Nanobody designs against ABC-three component system middle component 6

The target is ABC-three component system middle component 6, from Staphylococcaceae.

Target sequence: MLIIDENSKPIDTIYYTAGCIMQCLKKESSESDEIYNTIRRNFNENLDFSTYLLALNFLFLIDKVMVDEKGILKCI

Starting nanobody, numbered sequentially along the chain: QVQLVESGGGLVRTGGSLRLSCAASGSIFDIYIFKWYRQAPGLQREWIATIYPLGEIYYASSVEGRFTGSRENEETVYLYLNNLEPEDTAVYYCEVFVIESVETYWGQGTQVTVSS

Modelled complex:
Amino acid sequence: MLIIDENSKPIDTIYYTAGCIMQCLKKESSESDEIYNTIRRNFNENLDFSTYLLALNFLFLIDKVMVDEKGILKCI
Amino acid sequence: QVQLVESGGGLVRTGGSLRLSCAASGSIFDIYIFKWYRQAPGLQREWIATIYPLGEIYYASSVEGRFTGSRENEETVYLYLNNLEPEDTAVYYCEVFVIESVETYWGQGTQVTVSS
Repeated sequence: MLIIDENSKPIDTIYYTAGCIMQCLKKESSESDEIYNTIRRNFNENLDFSTYLLALNFLFLIDKVMVDEKGILKCI
Repeated sequence: QVQLVESGGGLVRTGGSLRLSCAASGSIFDIYIFKWYRQAPGLQREWIATIYPLGEIYYASSVEGRFTGSRENEETVYLYLNNLEPEDTAVYYCEVFVIESVETYWGQGTQVTVSS
């Protein structure tokens, strides 16, 4: 469950989600939709896909994740 | 894992200025969100500013225009306190959120005292 305090902004959800993606990938590389489902199950059942994609895109921008030729997401 | 080193507090006269700093000592690959808070005696802790990894900064309305945050690098941020008034007297705290580990750390605080 994502915890939002009185000074939380929508962008905080993106950064928290990015952390959740990293934690999942450190345990096991997998496909994007499987990571999304894992986050919804374990961290935030209300996570919409667009917020997940923004978080993932942030991680690509800062070179923390990659996708291999089989479409598997991995931590760099 | 992450250690926070706060500094820059002190005693200044009304109208004076101070620069607070907060440095997180972790991996150079860690990604941090920094927040500044303050707590005056007998009052609740007050959020002051948030400094995001890509440079975006937000301020509480109570200090906007007088306080300016900045990010020196991935691991160090400043808070410039300008035109200080006695009501700004408080212990100023740095909080860091480590995105990759989803962990939050707090500094011990630095005292700012503004004399009339």

All structures and binding effects here are inferred by computation, and none has been measured.

1. The valine 102 to tyrosine variant shows poorer predicted binding than the starting nanobody, which remains the template, the best design so far. In CDR3, Val102 lies against target Tyr16, Gly19 and Gln23. Tyrosine keeps these, reaches target Cys20 and Ile3, and hydrogen bonds to the Ile3 backbone. The extra contacts do not explain the loss, though a large ring may fit awkwardly against this helix.

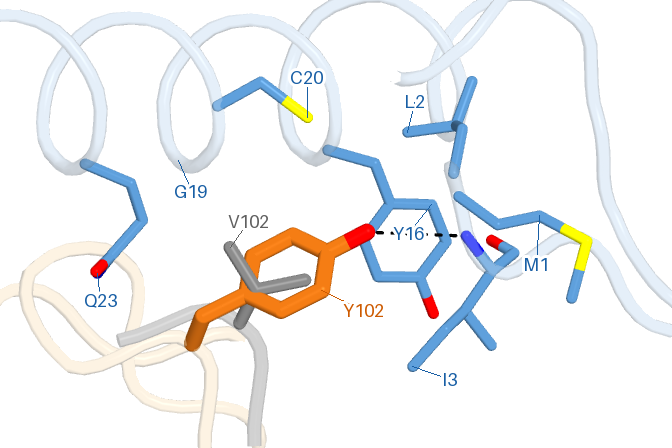
Valine 102 to tyrosine, with the old side chain gray, the new one orange, and target residues including Ile3, Tyr16, Cys20 and Gln23 blue. The close-ups each come from a single predicted structure, whose polar contacts are dashed; only those that persist from model to model count as bonds in the text.

2. Swapping isoleucine 99 to phenylalanine and glutamate 100 to tryptophan in the template sharply weakens predicted binding. Ile99 sits against target Tyr15 and Ala18, while Glu100 touches target Met22 and forms a salt bridge with Lys64. The variant cannot be placed reliably; added bulk in CDR3 and the lost charge are both plausible causes.

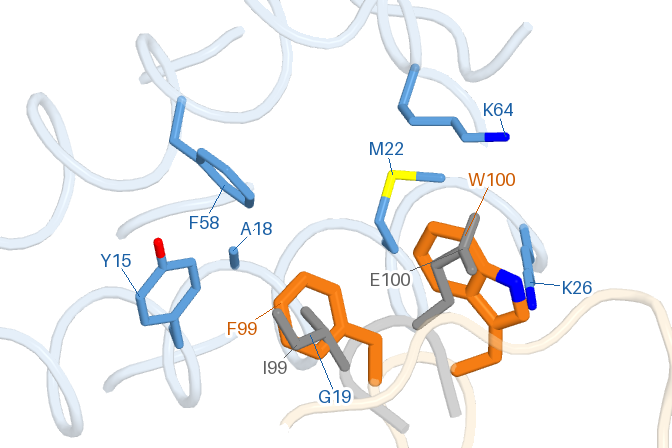
Isoleucine 99 to phenylalanine and glutamate 100 to tryptophan, near target Tyr15, Ala18, Met22 and Lys64.

3. The computed effect of isoleucine 33 to leucine with serine 101 to proline is strongly detrimental. Ile33 in CDR1 contacts target Tyr15, and the backbone of Ser101 in CDR3 hydrogen bonds to target Gln23. No dependable complex emerges. Proline might distort the loop, but its effect cannot be separated from the leucine's.

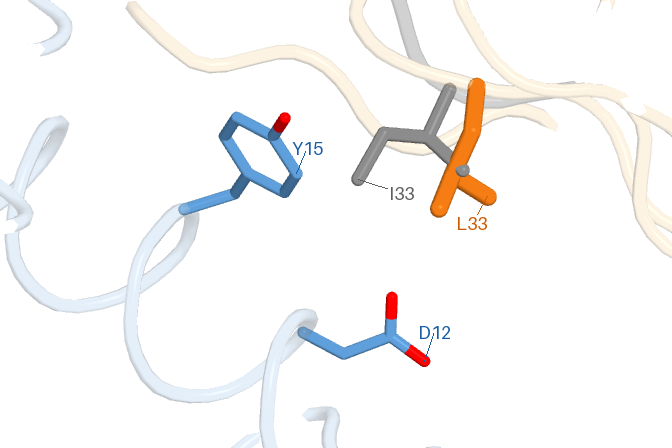
Isoleucine 33 to leucine, beside target Asp12 and Tyr15.

4. The valine 102 to isoleucine variant shows better predicted binding and becomes the template. Isoleucine keeps target Tyr16, Gly19 and Gln23 and adds Cys20, although the nanobody's Ser101 loses its hydrogen bond. Glycine leaves a shallow hollow on a helix, and one extra carbon probably fills this one better than valine does, without tyrosine's bulk.

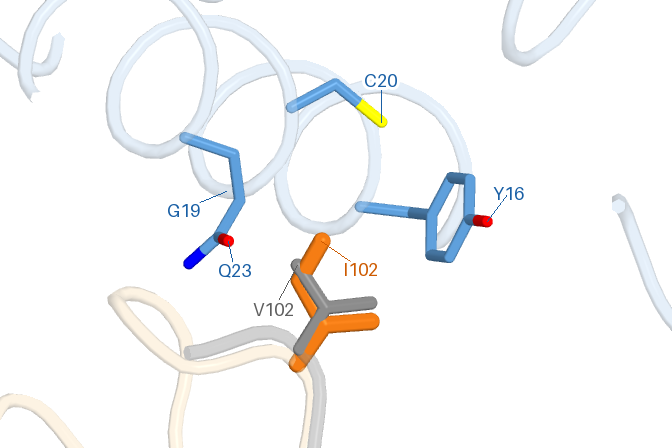
Valine 102 to isoleucine, against target Tyr16, Gly19, Cys20 and Gln23.

5. Placed in the template, isoleucine 99 to valine and serine 101 to leucine shift predicted binding favorably, and both carry forward. Val99 keeps target Tyr15 and Ala18 but gives up Phe58, which the nanobody's Ile31 now contacts. Residue 101 only grazes target Gln23 before and after. The smaller valine may let CDR1 settle closer, though either swap could be responsible.

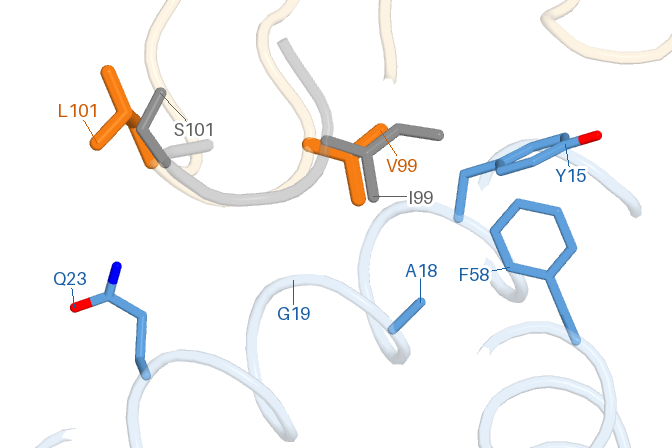
Isoleucine 99 to valine and serine 101 to leucine, with target Tyr15, Ala18, Gln23 and Phe58.

6. The modelled effect of phenylalanine 29 to aspartate with tyrosine 58 to glutamate is detrimental. In CDR1, Phe29 has no stable partner, whereas Asp29 makes a backbone hydrogen bond to target Lys64. In CDR2, Glu58 keeps tyrosine's contact with target Lys9 and adds a salt bridge. Several other contacts appear, but the nanobody's Tyr52 loses its hydrogen bond to target Asp12, and Val99 leaves target Tyr15. The new pairings may not repay the cost of taking charges out of water.

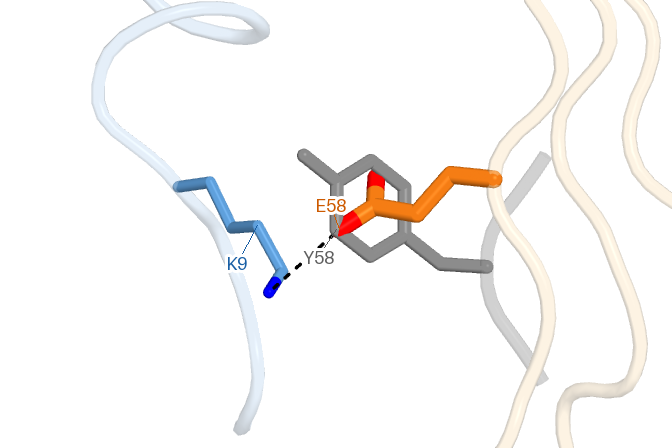
Tyrosine 58 to glutamate, beside target Lys9.

7. The design with isoleucine 33 to phenylalanine and glutamate 100 to methionine shows far poorer predicted binding. In the template, Ile33 rests on target Tyr15, and Glu100 has a salt bridge to target Lys64 and a backbone hydrogen bond to Gln23. The variant's placement is too uncertain to show which swap does the damage.

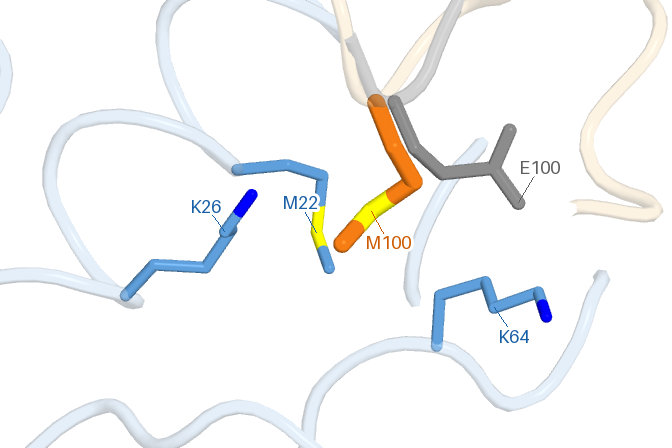
Glutamate 100 to methionine, near target Met22, Lys26 and Lys64.

8. Putting tyrosine 52 to leucine, valine 99 to isoleucine and isoleucine 102 to alanine into the template greatly weakens predicted binding. Tyr52 in CDR2 covers target Ile11, Asp12 and Tyr15, while Val99 and Ile102 lie along the target helix from Tyr15 to Gln23. There is no trustworthy model of the variant, but trimming two contact residues at once may remove too much packing.

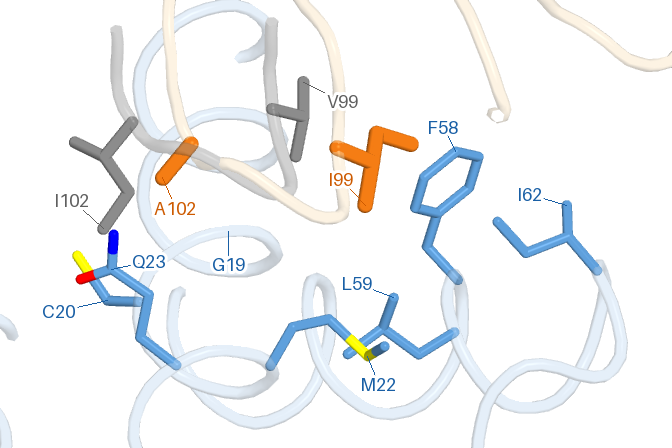
Valine 99 to isoleucine and isoleucine 102 to alanine, with target Gly19, Cys20, Gln23 and Phe58.

9. The effect of valine 99 to isoleucine with isoleucine 102 to valine is predicted to be unfavorable. Both restore starting residues. Ile99 touches the same target Tyr15 and Ala18 as valine, while Val102 keeps target Tyr16 and Gly19 but loses Cys20 and Gln23. That shorter reach is a likely cause, consistent with design 4.

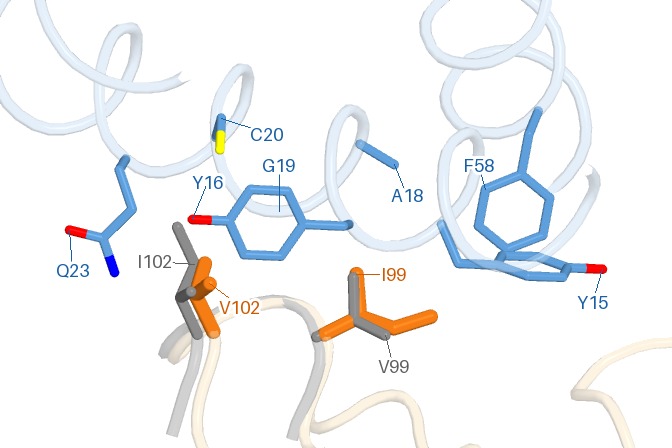
Valine 99 to isoleucine and isoleucine 102 to valine, along target Tyr15, Tyr16, Ala18, Cys20 and Gln23.

10. The variant with aspartate 30 to tyrosine and proline 53 to valine shows much poorer computed binding. Asp30 in CDR1 forms a salt bridge with target Lys64, and tyrosine finds no lasting contact in its place. In CDR2, residue 53 trades target Tyr15 for Phe58, and the nanobody's Val99 also leaves Tyr15. Losing the charge pair or proline's rigidity could each be costly.

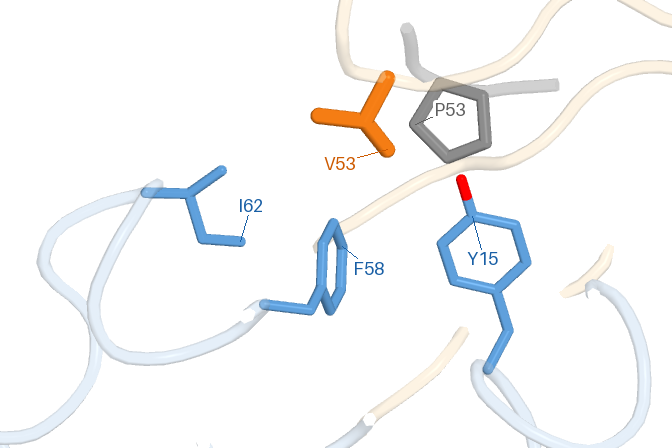
Proline 53 to valine, with target Tyr15, Phe58 and Ile62.

11. Glutamate 100 to methionine, placed alone in the template, shifts predicted binding steeply downward. Methionine keeps the backbone hydrogen bond to target Gln23 and lies against Met22, but the salt bridge to target Lys64 goes and the nanobody moves. Hydrophobic contact seems a poor substitute for an acid near that lysine. This swap could suffice to explain design 7.

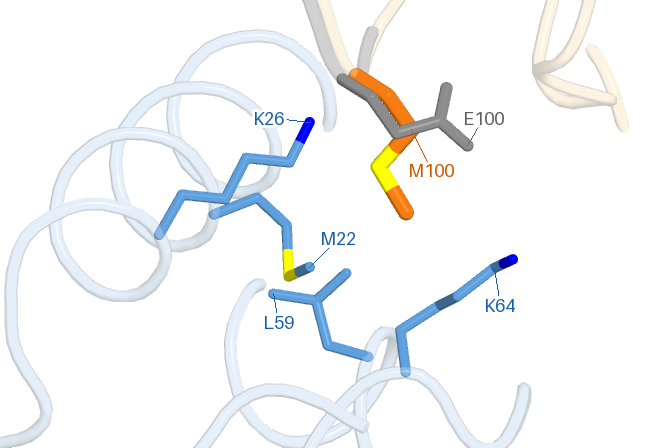
Glutamate 100 to methionine, among target Met22, Lys26, Leu59 and Lys64.

12. The combined effect of isoleucine 33 to phenylalanine, tyrosine 52 to threonine and tyrosine 58 to glutamate on predicted binding is favorable, and all three enter the template. Where Ile33 reaches only target Tyr15, Phe33 also covers Ile11 and Asp12. Thr52 keeps target Ile11 and Tyr15 but releases Asp12, and Glu58 leaves target Lys9 and merely brushes Ile11. The nanobody repositions: its Lys35 pairs with target Asp12 and its Phe97 meets target Leu2 and Tyr16, while Val99 loses target Tyr15 and Glu100 its salt bridge. The ring at 33 appears to take over from the one at 52, though no single swap can be credited.

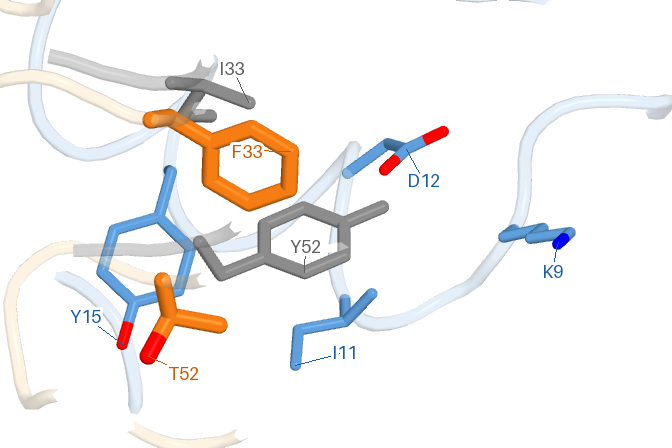
Isoleucine 33 to phenylalanine and tyrosine 52 to threonine, with target Lys9, Ile11, Asp12 and Tyr15.

13. The design with glutamate 100 to methionine and glutamate 103 to glutamine shows far weaker predicted binding. Glu100 now rests on target Met22 and keeps its backbone hydrogen bond to Gln23, while the nanobody's Glu103 has no consistent partner. No convincing complex forms, so it is only an inference that removing two negative charges from CDR3 reduces attraction to the target's lysines.

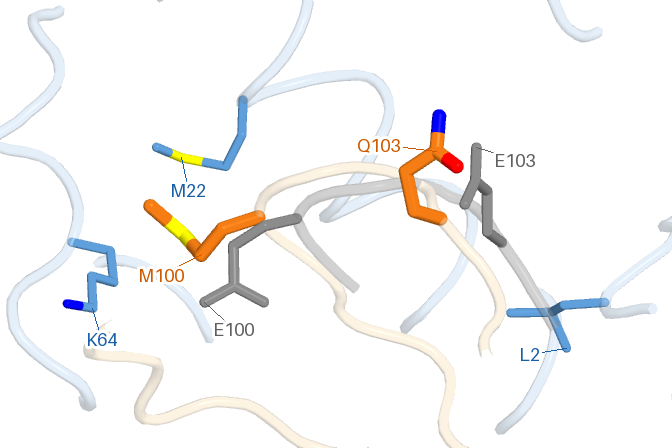
Glutamate 100 to methionine and glutamate 103 to glutamine, with target Leu2, Met22 and Lys64.

14. Introduced into the template, aspartate 30 to glutamate, isoleucine 31 to valine and glutamate 100 to methionine lower predicted binding severely. Glu30 keeps the charge but loses the salt bridge to target Lys64. Ile31 nestles among target Met22, Phe58, Ile62 and Lys64, whereas valine only skims Phe58 and Ile62. Met100 adds contact with target Lys64, and the nanobody shifts. A loosened CDR1 may compound the methionine's cost.

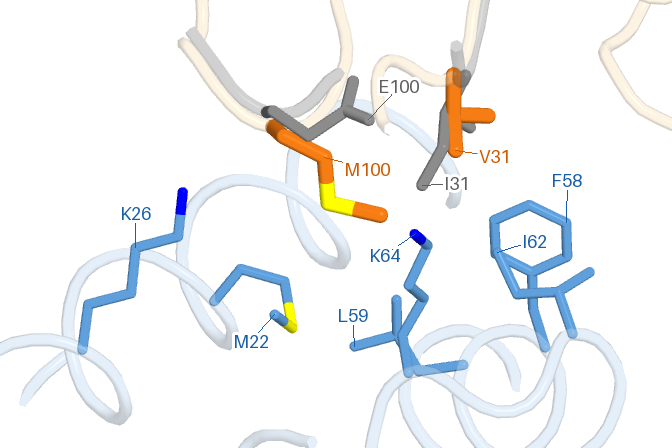
Isoleucine 31 to valine and glutamate 100 to methionine, with target Met22, Phe58, Ile62 and Lys64.

15. The computed effect of isoleucine 102 to threonine with threonine 104 to tyrosine is strongly detrimental. Thr102 hydrogen bonds to target Gln23 but gives up packing against it and Cys20. Tyr104 loses threonine's faint touch on target Leu2. The nanobody's Phe97 also leaves Leu2, and its Glu100 loses the backbone hydrogen bond. The surface under 102 probably prefers a nonpolar group, although the swaps are not separated.

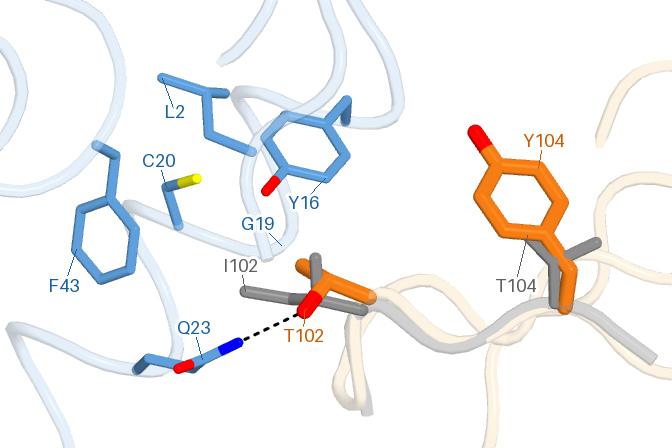
Isoleucine 102 to threonine and threonine 104 to tyrosine, with target Leu2, Tyr16, Cys20 and Gln23.

16. The phenylalanine 29 to aspartate variant shows poorer predicted binding. As in design 6, a position with no regular contact gains a backbone hydrogen bond to target Lys64. Here, however, the nanobody's Asp30 loses its salt bridge to that lysine. Since both designs with Asp29 fall back, the phenylalanine may also help to shape CDR1.

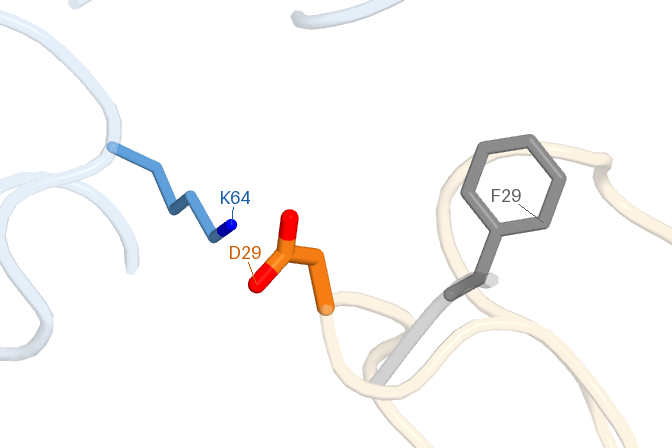
Phenylalanine 29 to aspartate, near target Lys64.

17. In the template, isoleucine 31 to tyrosine, lysine 35 to arginine and phenylalanine 97 to serine cause a large drop in predicted binding. They alter three separate footholds: Ile31 on the target patch around Phe58, Lys35 paired with target Asp12, and Phe97 on target Leu2 and Tyr16. With no reliable placement, crowding at 31, changed geometry at 35 and lost packing at 97 all remain possible.

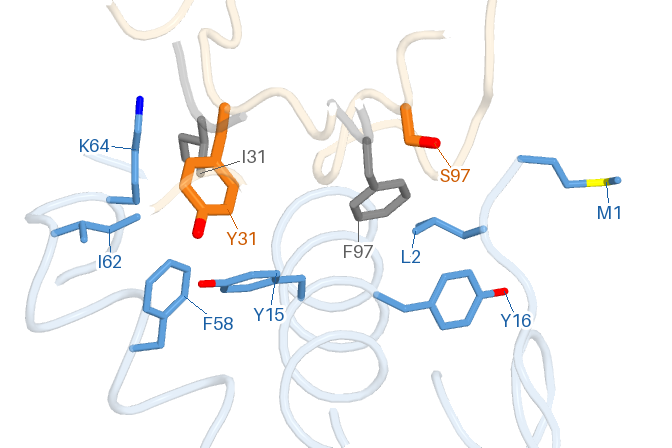
Isoleucine 31 to tyrosine and phenylalanine 97 to serine, with target Leu2, Tyr16, Phe58 and Ile62.

18. The effect of glutamate 100 to methionine alone on this template is predicted to be strongly unfavorable. Methionine retains the contacts with target Met22 and Gln23 and also leans on Lys64, which loses its salt bridge to the nanobody's Asp30. Glu100 has no salt bridge to lose here, so its value may lie in maintaining a polar, negative environment around that lysine.

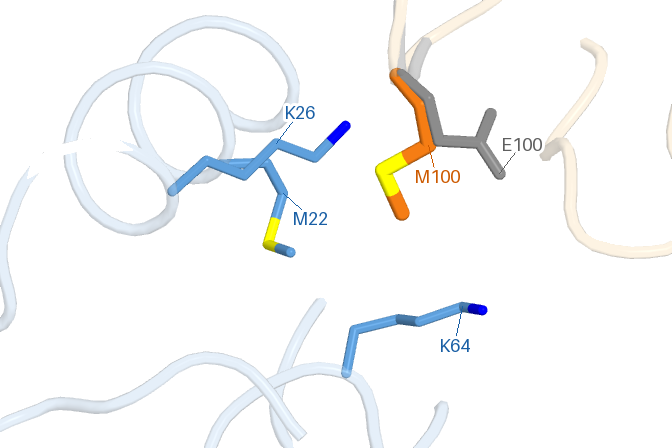
Glutamate 100 to methionine, beside target Met22, Lys26 and Lys64.

19. The variant with aspartate 30 to glutamate, phenylalanine 97 to valine and leucine 101 to glutamine shows much poorer modelled binding. Glu30 again misses target Lys64, Val97 loses target Tyr16 and scarcely reaches Leu2, and residue 101 stays at the fringe of target Gln23. The nanobody's Glu58 and Glu100 gain salt bridges, but its Ile31 leaves target Phe58 and its Phe33 leaves target Ile11. The new charge pairs apparently cannot replace the lost packing.

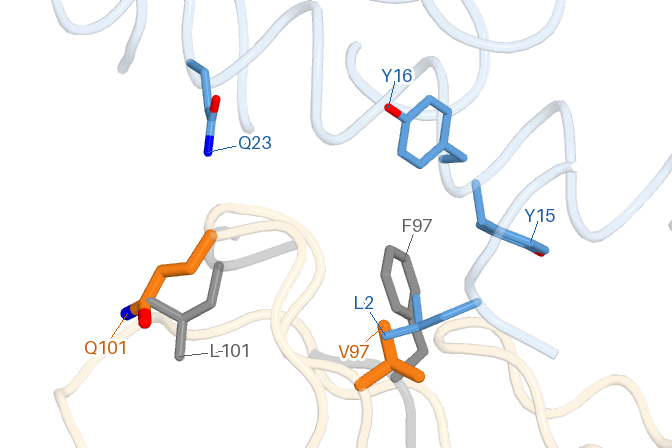
Phenylalanine 97 to valine and leucine 101 to glutamine, with target Leu2, Tyr15, Tyr16 and Gln23.

The best overall is design 12: QVQLVESGGGLVRTGGSLRLSCAASGSIFDIYFFKWYRQAPGLQREWIATITPLGEIEYASSVEGRFTGSRENEETVYLYLNNLEPEDTAVYYCEVFVVELIETYWGQGTQVTVSS

It carries Phe33, Thr52, Glu58, Val99, Leu101 and Ile102, and is predicted to bind far better than the starting nanobody. Confidence in its modelled interface is moderate.

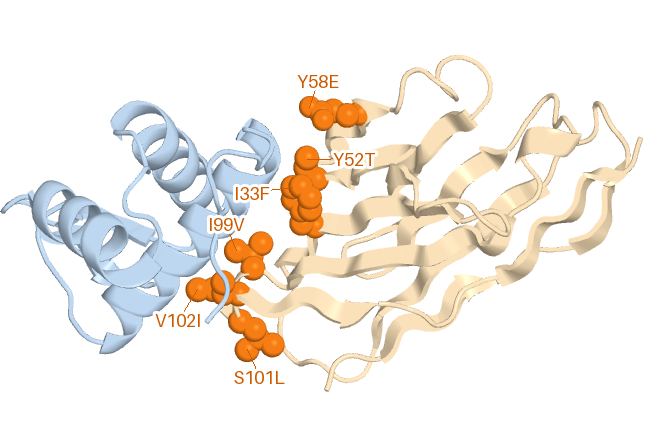
The final complex, with the target pale blue, the nanobody pale orange, and side chains that differ from the start as orange spheres.

The predictions favor a binder that covers this largely helical face with well-sized hydrophobic side chains. The clearest case is nanobody position 102, over target Tyr16, Gly19, Cys20 and Gln23, where single swaps put isoleucine above valine and valine above tyrosine. Ile31 fills the target patch of Met22, Phe58 and Ile62, with the nanobody's Pro53 and Leu54 also on Phe58. Phe97 covers target Leu2 and Tyr16, and a compact Val99 sits over target Ala18. An aromatic at 33 with a small residue at 52 suits target Ile11 and Tyr15. Apart from 102, these preferences rest on contacts and combined swaps.

Around that core, the predictions favor Asp30 paired with target Lys64, Lys35 paired with target Asp12, and glutamate at 100 even without a direct salt bridge. They argue against methionine at 100, aspartate at 29 and, less directly, smaller side chains at 31, 97 or 102 and bulky aromatics at 99 and 100 together. Every design seen to lose the Asp30 salt bridge fares worse, and an added hydrogen bond or charge pair is not by itself a sign of better predicted binding.